The target was the POLO box domain of mouse PLK5, an inactive serine/threonine-protein kinase, and the binder was a 68-residue minibinder with three helices.

Target sequence: WAPKWVDYSLKYGFGYQLSDGGSGVLFRDGSHMALRPQGGHVSYQPDQGTLWTFTLRDVPSPLRAKLAVLRLFACYMQR

Starting binder sequence: SREALVRRAARLIRRYAERLPIAELRSSRSGRRVFRQMVREFREILDEYERGGGSAAEIFRFIAELIN

Co-folded model of the target and the binder:
């Protein structure tokens, strides 16, 4: 009903942090990756594609560099 | 230069992208240890980048553009 996450990522650069503690990054190829507040689940949506959900241990090899960027961003995101 | 620091950060991230999954498969503790190591090494790059007048938001944006 009120999609809070998408609006922030597109307006203010490549990454965002939400009030619930979740984080996300928009990559140059149009894909979007997000981490849940507790950090155990990762969602990934390629540009013009289906949303996928993984645990941290199950992220496919091609996505691991993006995950590393997202985890660093979430670590250094402050308020 | 700032451009060189961005490239160093991208290389760091690619290197740790290979190590992190292996460490996570071994144990949660191993995964956290390797991630903290990546954070420490990245912090050194970020500190140098900020001393040169850049910002964390800026370097993360450029890194995201280089990855892939």
């Amino acid at each position: 009903w009120a999609p809070k996450w998408v609006d922030y990522s597109l307006k203010y650069g490549f990454g965002y942090q939400l009030s619930d503690g979740g984080s996300g990054v928009l990559f140059r190829d149009g894909s979007h990756m997000a981490l849940r507040p507790q950090g155990g689940h990762v969602s990934y949506q390629p540009d013009q594609g289906t949303l996928w959900t993984f645990t941290l241990r199950d992220v496919p090899s091609p996505l691991r560099a993006k995950l590393a960027v997202l985890r660093l961003f979430a670590c250094y995101m402050q308020r | 230069s700032r451009e060189a620091l961005v490239r160093r950060a991208a290389r760091l991230i690619r290197r740790y992208a290979e190590r992190l999954p292996i460490a996570e498969l071994r144990s949660s503790r191993s995964g956290r240890r390797v991630f903290r190591q990546m954070v420490r090494e990245f912090r050194e790059i970020l500190d140098e980048y900020e001393r040169g007048g850049g910002s964390a938001a800026e370097i993360f944006r450029f890194i995201a553009e280089l990855i892939n």

The site centred on a target helix presenting A65, A68, V69, L72, F73, C75 and Y76, with F14 and F27 alongside and the basic R28, R57, R64 and R71 around the rim. The starting binder covered this largely hydrophobic surface with I13 and A17 from helix 1, F35, M38, V39, F42 and L46 from helix 2, F60 and A64 from helix 3, and I67 from its terminal loop.

All structures and binding effects described here were predicted by computation, and none was measured at the bench. Each variant was made from the template, meaning the best design up to that point.

## Variant 1: A17Y, R26E

The binder bearing A17Y and R26E was predicted to fall far short of the template. Binder A17 had sat against target R64 and A65, while binder R26 had no steady partner. The variant could not be placed confidently, so crowding by the tyrosine was only a plausible explanation.

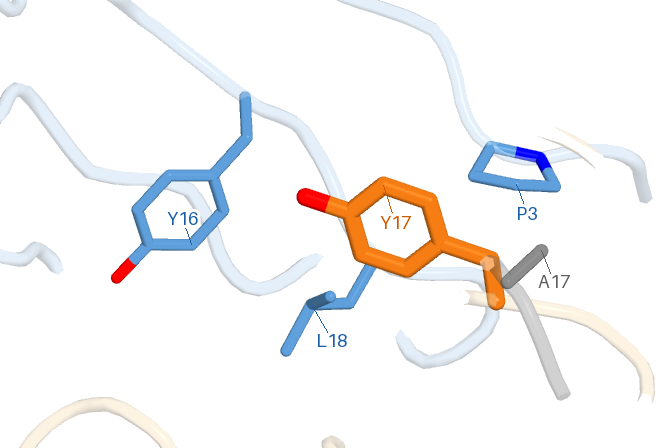
A17Y with the old binder laid onto the new pose, showing the old side chain in gray, the new one in orange and target P3, Y16 and L18 in blue. Only one of the repeated predictions is pictured each time, with dashes for its possible hydrogen bonds; the discussion ignores those that don't recur across predictions.

## Variant 2: L25Y

When L25Y was applied, predicted binding strengthened, and this variant became the template. Leucine and tyrosine alike only grazed target R57 from helix 1. Elsewhere, binder A64 lost target F27 and binder R43 approached the like-charged target R79, so the contacts did not explain the gain.

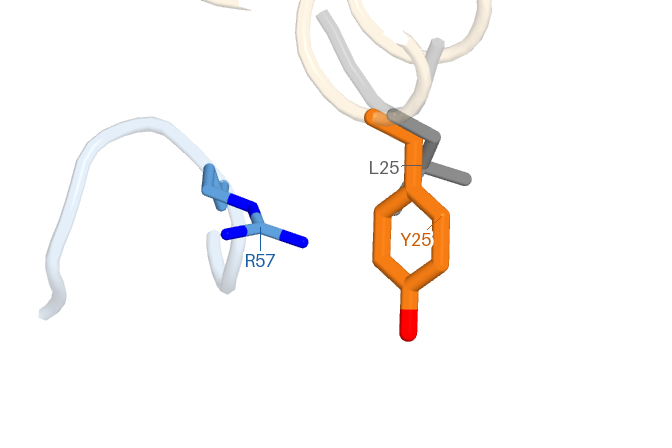
L25Y shown with target R57.

## Variant 3: A17F, F35D, V39I, R61M

Versus the template, the combination of A17F, F35D, V39I and R61M was modelled to bind far worse. No reliable complex emerged. Binder F35 and V39 had covered target C75, and binder R61 had rested on target F14. Another ring at binder position 17 was a suspect, though any of these mutations could have contributed.

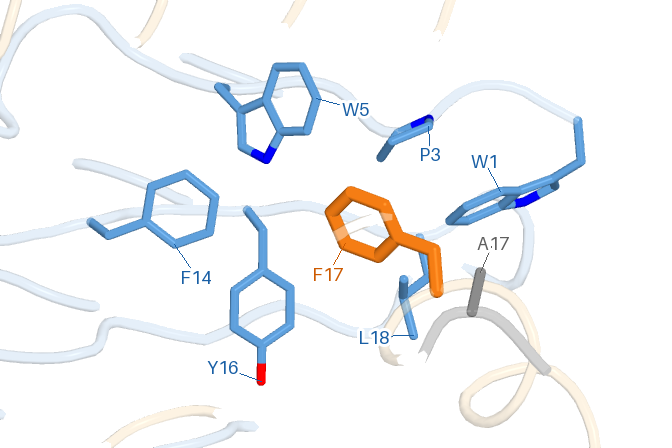
A17F with the old binder overlaid on the new pose, alongside target W1, P3, W5, F14, Y16 and L18.

## Variant 4: P21H, E65D

Computed binding with P21H and E65D improved, and both were carried forward. In helix 1, histidine kept the proline's packing against target R64 and added a hydrogen bond to it. In helix 3, the shorter aspartate formed a salt bridge with target R28, which the glutamate had merely leaned on. Both gave a rim arginine a polar partner, and either could have been responsible.

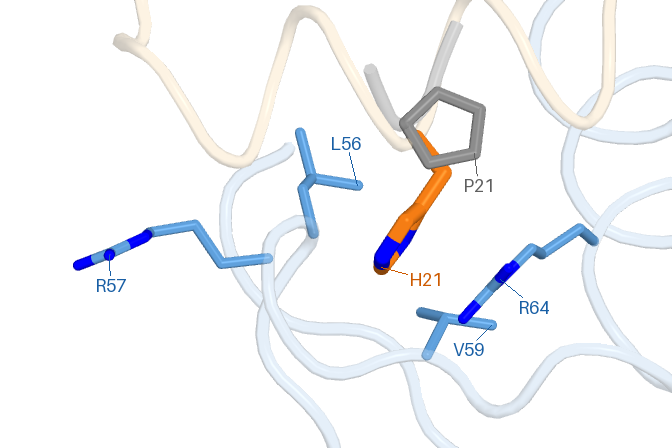
P21H shown with target L56, R57, V59 and R64.

## Variant 5: H21Y, F35E, F60L, N68S

What H21Y, F35E, F60L and N68S did to predicted binding was essentially nothing, and the template stayed. Binder Y21 hydrogen-bonded to the backbone of target R57 instead of to R64. Binder E35 gave up target C75 but made a salt bridge to R71, binder L60 no longer reached target F14, and binder S68 bonded to the backbone of target R28. Polar gains may have offset lost packing.

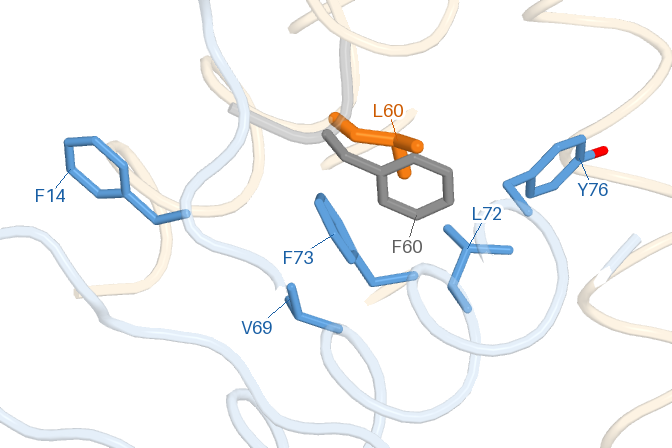
F60L shown with target F14, V69, L72, F73 and Y76.

## Variant 6: R43Y, R61W

Relative to the template, R43Y with R61W seemed to disfavor the modelled complex strongly. Binder R43 in helix 2 had only brushed target Y76, whereas binder R61 in helix 3 had lain on target F14. Tryptophan may have been too bulky there, but without a trustworthy pose the cause remained open.

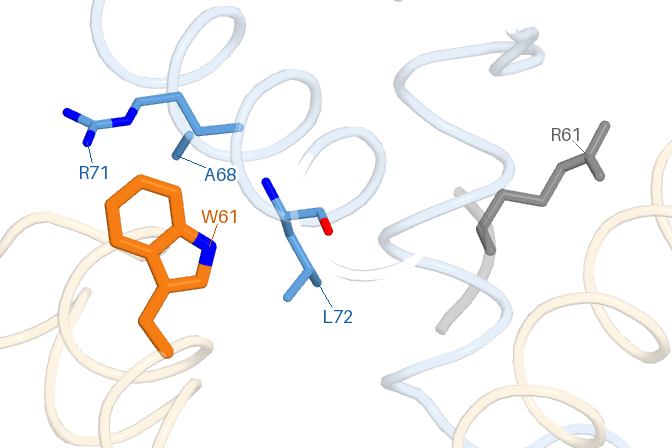
R61W with the old binder superposed on the new pose, alongside target A68, R71 and L72.

## Variant 7: F42V, R61N

The binder bearing F42V and R61N underperformed the template in the prediction. In helix 2, F42 had spanned target L72 and Y76, and valine reached only L72. Binder N61 stayed on target F14 and added a hydrogen bond to its backbone. That made the lost aromatic surface the likelier cost, although it was not tested alone.

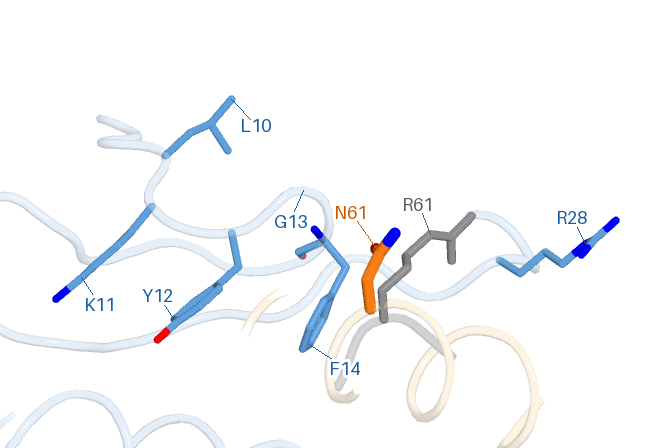
R61N shown with target L10, K11, Y12, G13, F14 and R28.

## Variant 8: V39L

With V39L applied, binding was expected to persist about unchanged, and the mutation was not kept. The longer helix 2 side chain touched target L72 as well as C75. However, binder L46 left target Y76 and binder D65 lost its salt bridge to target R28, perhaps cancelling any benefit.

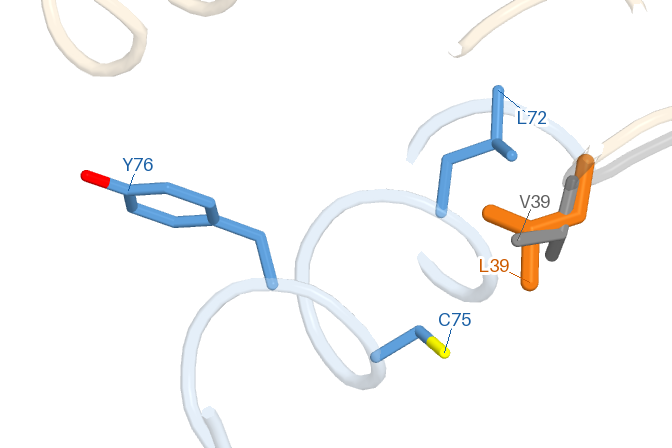
V39L shown with target L72, C75 and Y76.

## Variant 9: I13V, F35E

Versus the template, I13V with F35E was predicted to bind about equally well, and neither was adopted. The smaller valine in helix 1 kept target A65 and V69 but fell short of L72. Binder E35 still lay against target R71 and C75 and now paired with the arginine's charge, which may have compensated.

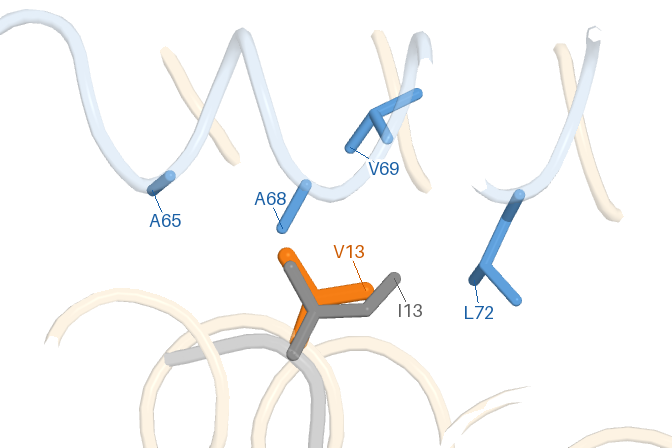
I13V shown with target A65, A68, V69 and L72.

## Variant 10: L20W

Modelled binding with L20W worsened sharply. The helix 1 leucine had hardly reached target A68 and R71, and tryptophan pressed against both, along with target L67. Meanwhile, the salt bridges from binder E24 to target R71 and from binder D65 to target R28 disappeared. The large ring probably won its extra contact by disturbing the surrounding fit.

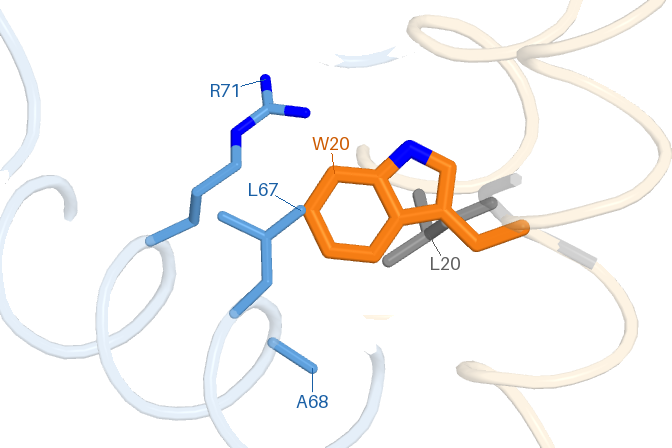
L20W shown with target L67, A68 and R71.

## Variant 11: E24T, F42W, D65Y, I67L

What E24T, F42W, D65Y and I67L did to computed binding was reduce it. Removing the acids at binder positions 24 and 65 eliminated the salt bridges to target R71 and R28. Binder W42, despite its size, lost target Y76, and binder L67 lost target K66. Every mutation gave something up, so none could be singled out.

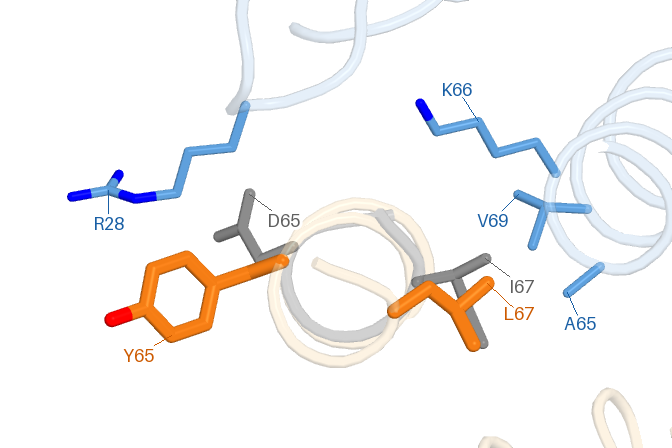
I67L and D65Y shown with target R28, A65, K66 and V69.

## Variant 12: D65Y

Relative to the template, D65Y alone seemed to leave predicted complex formation unaffected, so the aspartate stayed. Tyrosine replaced the salt bridge to target R28 with a hydrogen bond and also reached target Y12. A charge therefore looked dispensable here, suggesting that the previous variant's decline involved its other mutations.

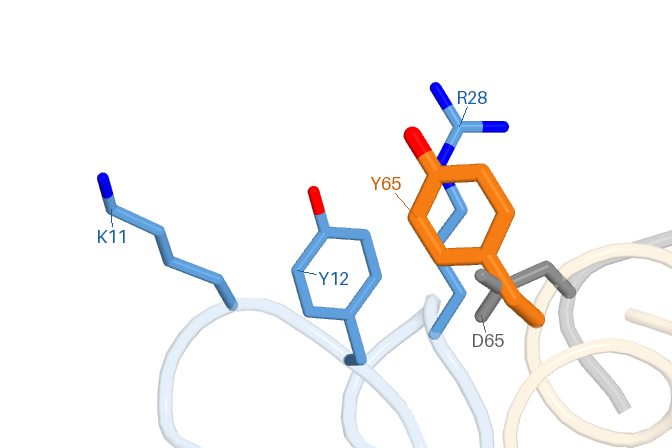
D65Y shown with target K11, Y12 and R28.

## Variant 13: I13R, A17D, D65N, I67L

The binder bearing I13R, A17D, D65N and I67L was predicted to perform far below the template. It found no convincing placement on the target. Binder I13 had nestled among target A65, V69 and L72, with binder A17 one helical turn away. The cost of burying charges on that nonpolar surface was a reasonable, though unisolated, explanation.

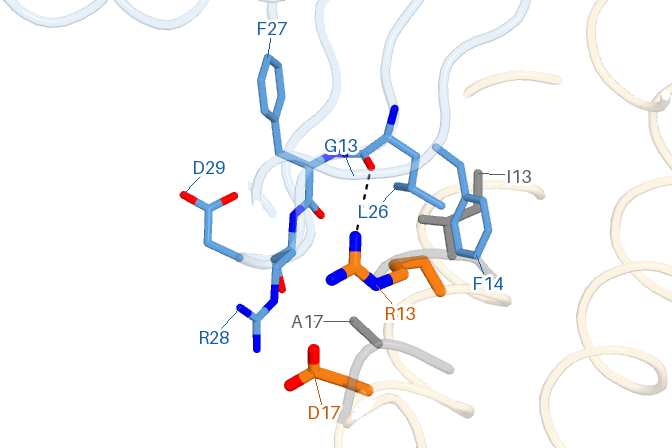
I13R and A17D with the old binder laid onto the new pose, alongside target G13, F14, L26, F27, R28 and D29.

## Variant 14: E3A, Y25Q, R43L, A57M

When E3A, Y25Q, R43L and A57M were applied, computed binding strengthened slightly, and all four entered the template. In helix 3, A57 had scarcely reached target Y12 and F14, whereas methionine settled against the rings of target F14 and F73. Binder Q25 hydrogen-bonded to the backbone of target R57, and binder A3 and L43 made no lasting contact. The methionine offered the most visible explanation, but removing binder R43, which had sometimes approached target R79, might also have helped.

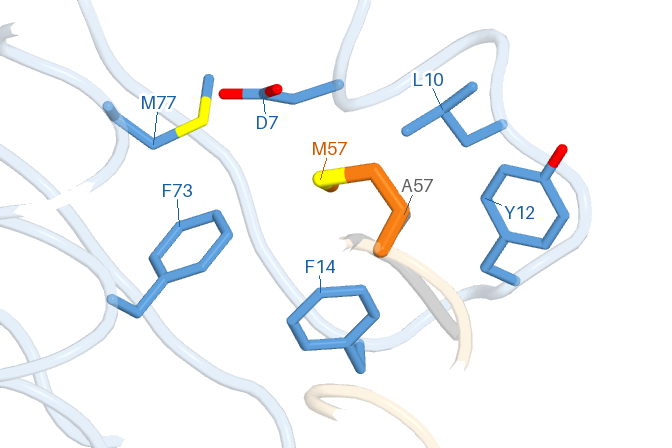
A57M shown with target D7, L10, Y12, F14, F73 and M77.

## Variant 15: I13V, H21N

Predicted binding with I13V and H21N worsened greatly. Binder V13 retained only target L72, although binder N21 hydrogen-bonded to target S61 and R64. Helix 1 appeared to shift, since binder A17 left target R64 and A65 while binder Y16 moved onto target A68, R71 and L72. I13V had been tolerated in variant 9, which pointed toward the asparagine or the combination on this template.

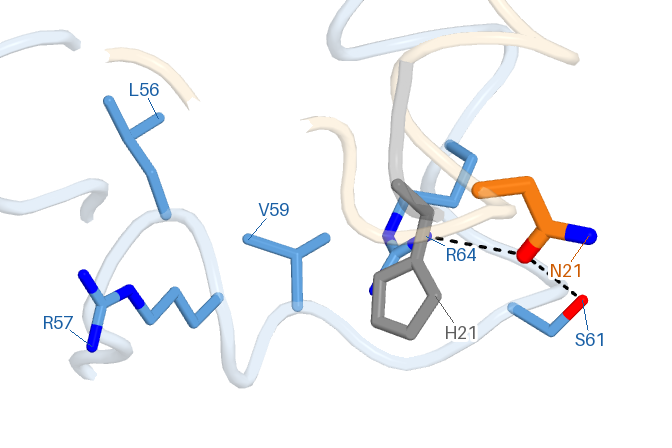
H21N shown with target L56, R57, V59, S61 and R64.

## Variant 16: I67W

What I67W did to modelled binding was reduce it drastically. The isoleucine in the binder's terminal loop had fitted against target A65, K66 and V69, and with tryptophan no dependable complex was found. Most likely the indole was too large for that spot on the target helix.

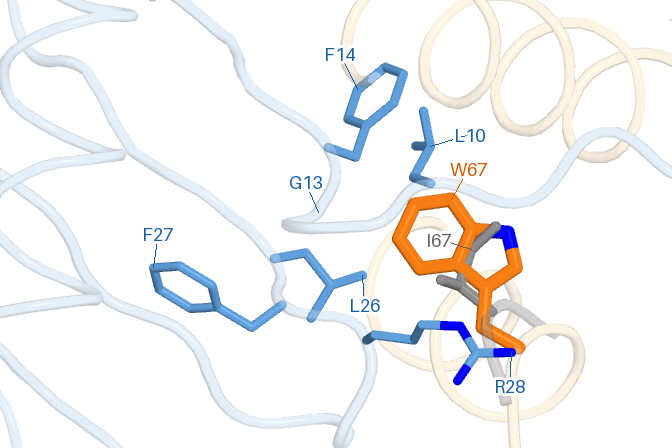
I67W with the old binder overlaid on the new pose, alongside target L10, G13, F14, L26, F27 and R28.

## Variant 17: V39L, N68S

Relative to the template, V39L with N68S seemed to make little difference to predicted binding, and neither was retained. Binder L39 again added target L72. At the binder's tip, where asparagine had made only glancing contact, serine lay against target R28 and D29 and hydrogen-bonded to the R28 backbone. Losing the salt bridge from binder D65 to target R28 may have balanced these gains.

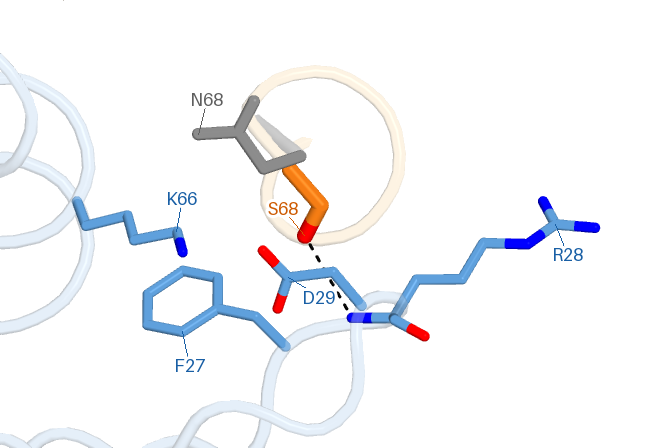
N68S shown with target F27, R28, D29 and K66.

## Variant 18: F35E, N68S

The binder bearing F35E and N68S was computed to underperform the template. Binder S68 again bonded to the backbone of target R28. Binder F35 had covered target R71, L72 and C75, but glutamate only skimmed R71, without the salt bridge seen in variants 5 and 9. Binder I13 and A17 also slipped off target A65. Losing the ring without that compensation probably accounted for the decline.

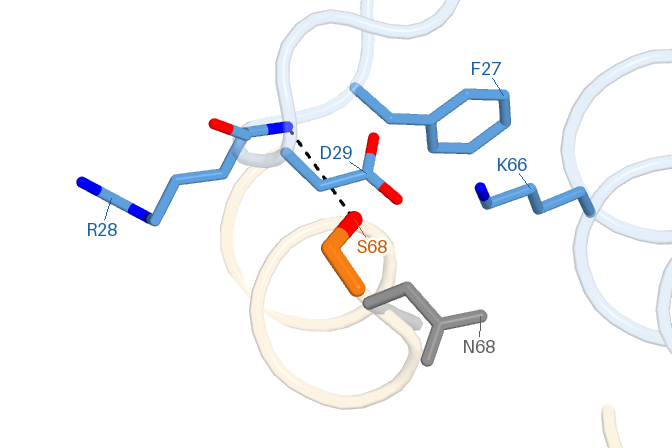
N68S alongside target F27, R28, D29 and K66.

## The resulting design

The best design overall was variant 14, which was predicted to bind far better than the starting binder. It carried E3A, P21H, L25Q (by way of tyrosine), R43L, A57M and E65D.

Final binder sequence: SRAALVRRAARLIRRYAERLHIAEQRSSRSGRRVFRQMVREFLEILDEYERGGGSAMEIFRFIADLIN

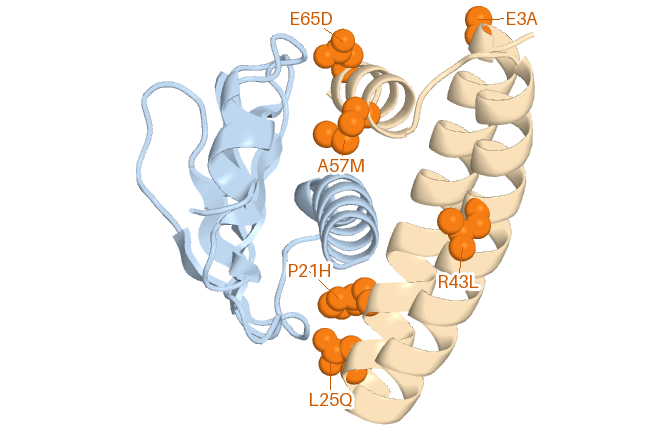
The whole final complex, with the target in pale blue, the binder in pale orange and the side chains that differ from the start as orange spheres.

The predictions favored a closely fitted hydrophobic face over the target helix. Binder I13, A17 and I67 covered the stretch around target A65 and V69, where a small residue at 17 and medium aliphatic ones at 13 and 67 appeared to suit best. Binder F35, M38, F42 and F60 surrounded target L72, and binder M57 extended the packing toward target F14 and F73. Phenylalanine looked preferable at binder position 42, while leucine was tolerated at 39 and, alongside other mutations, at 60.

At the rim, the predictions favored polar partners for the target's arginines: binder H21 for target R64, binder E24 for target R71, and aspartate or tyrosine at binder position 65 for target R28. Glutamate at binder position 35 was tolerated only in variants where it paired with target R71. The clearest thing to avoid was tryptophan at binder position 20 or 67, each very costly to predicted binding on its own. With less certainty, because other mutations came along, the predictions also argued against rings or charge at binder position 17, charge at 13, asparagine at 21 and tryptophan at 61.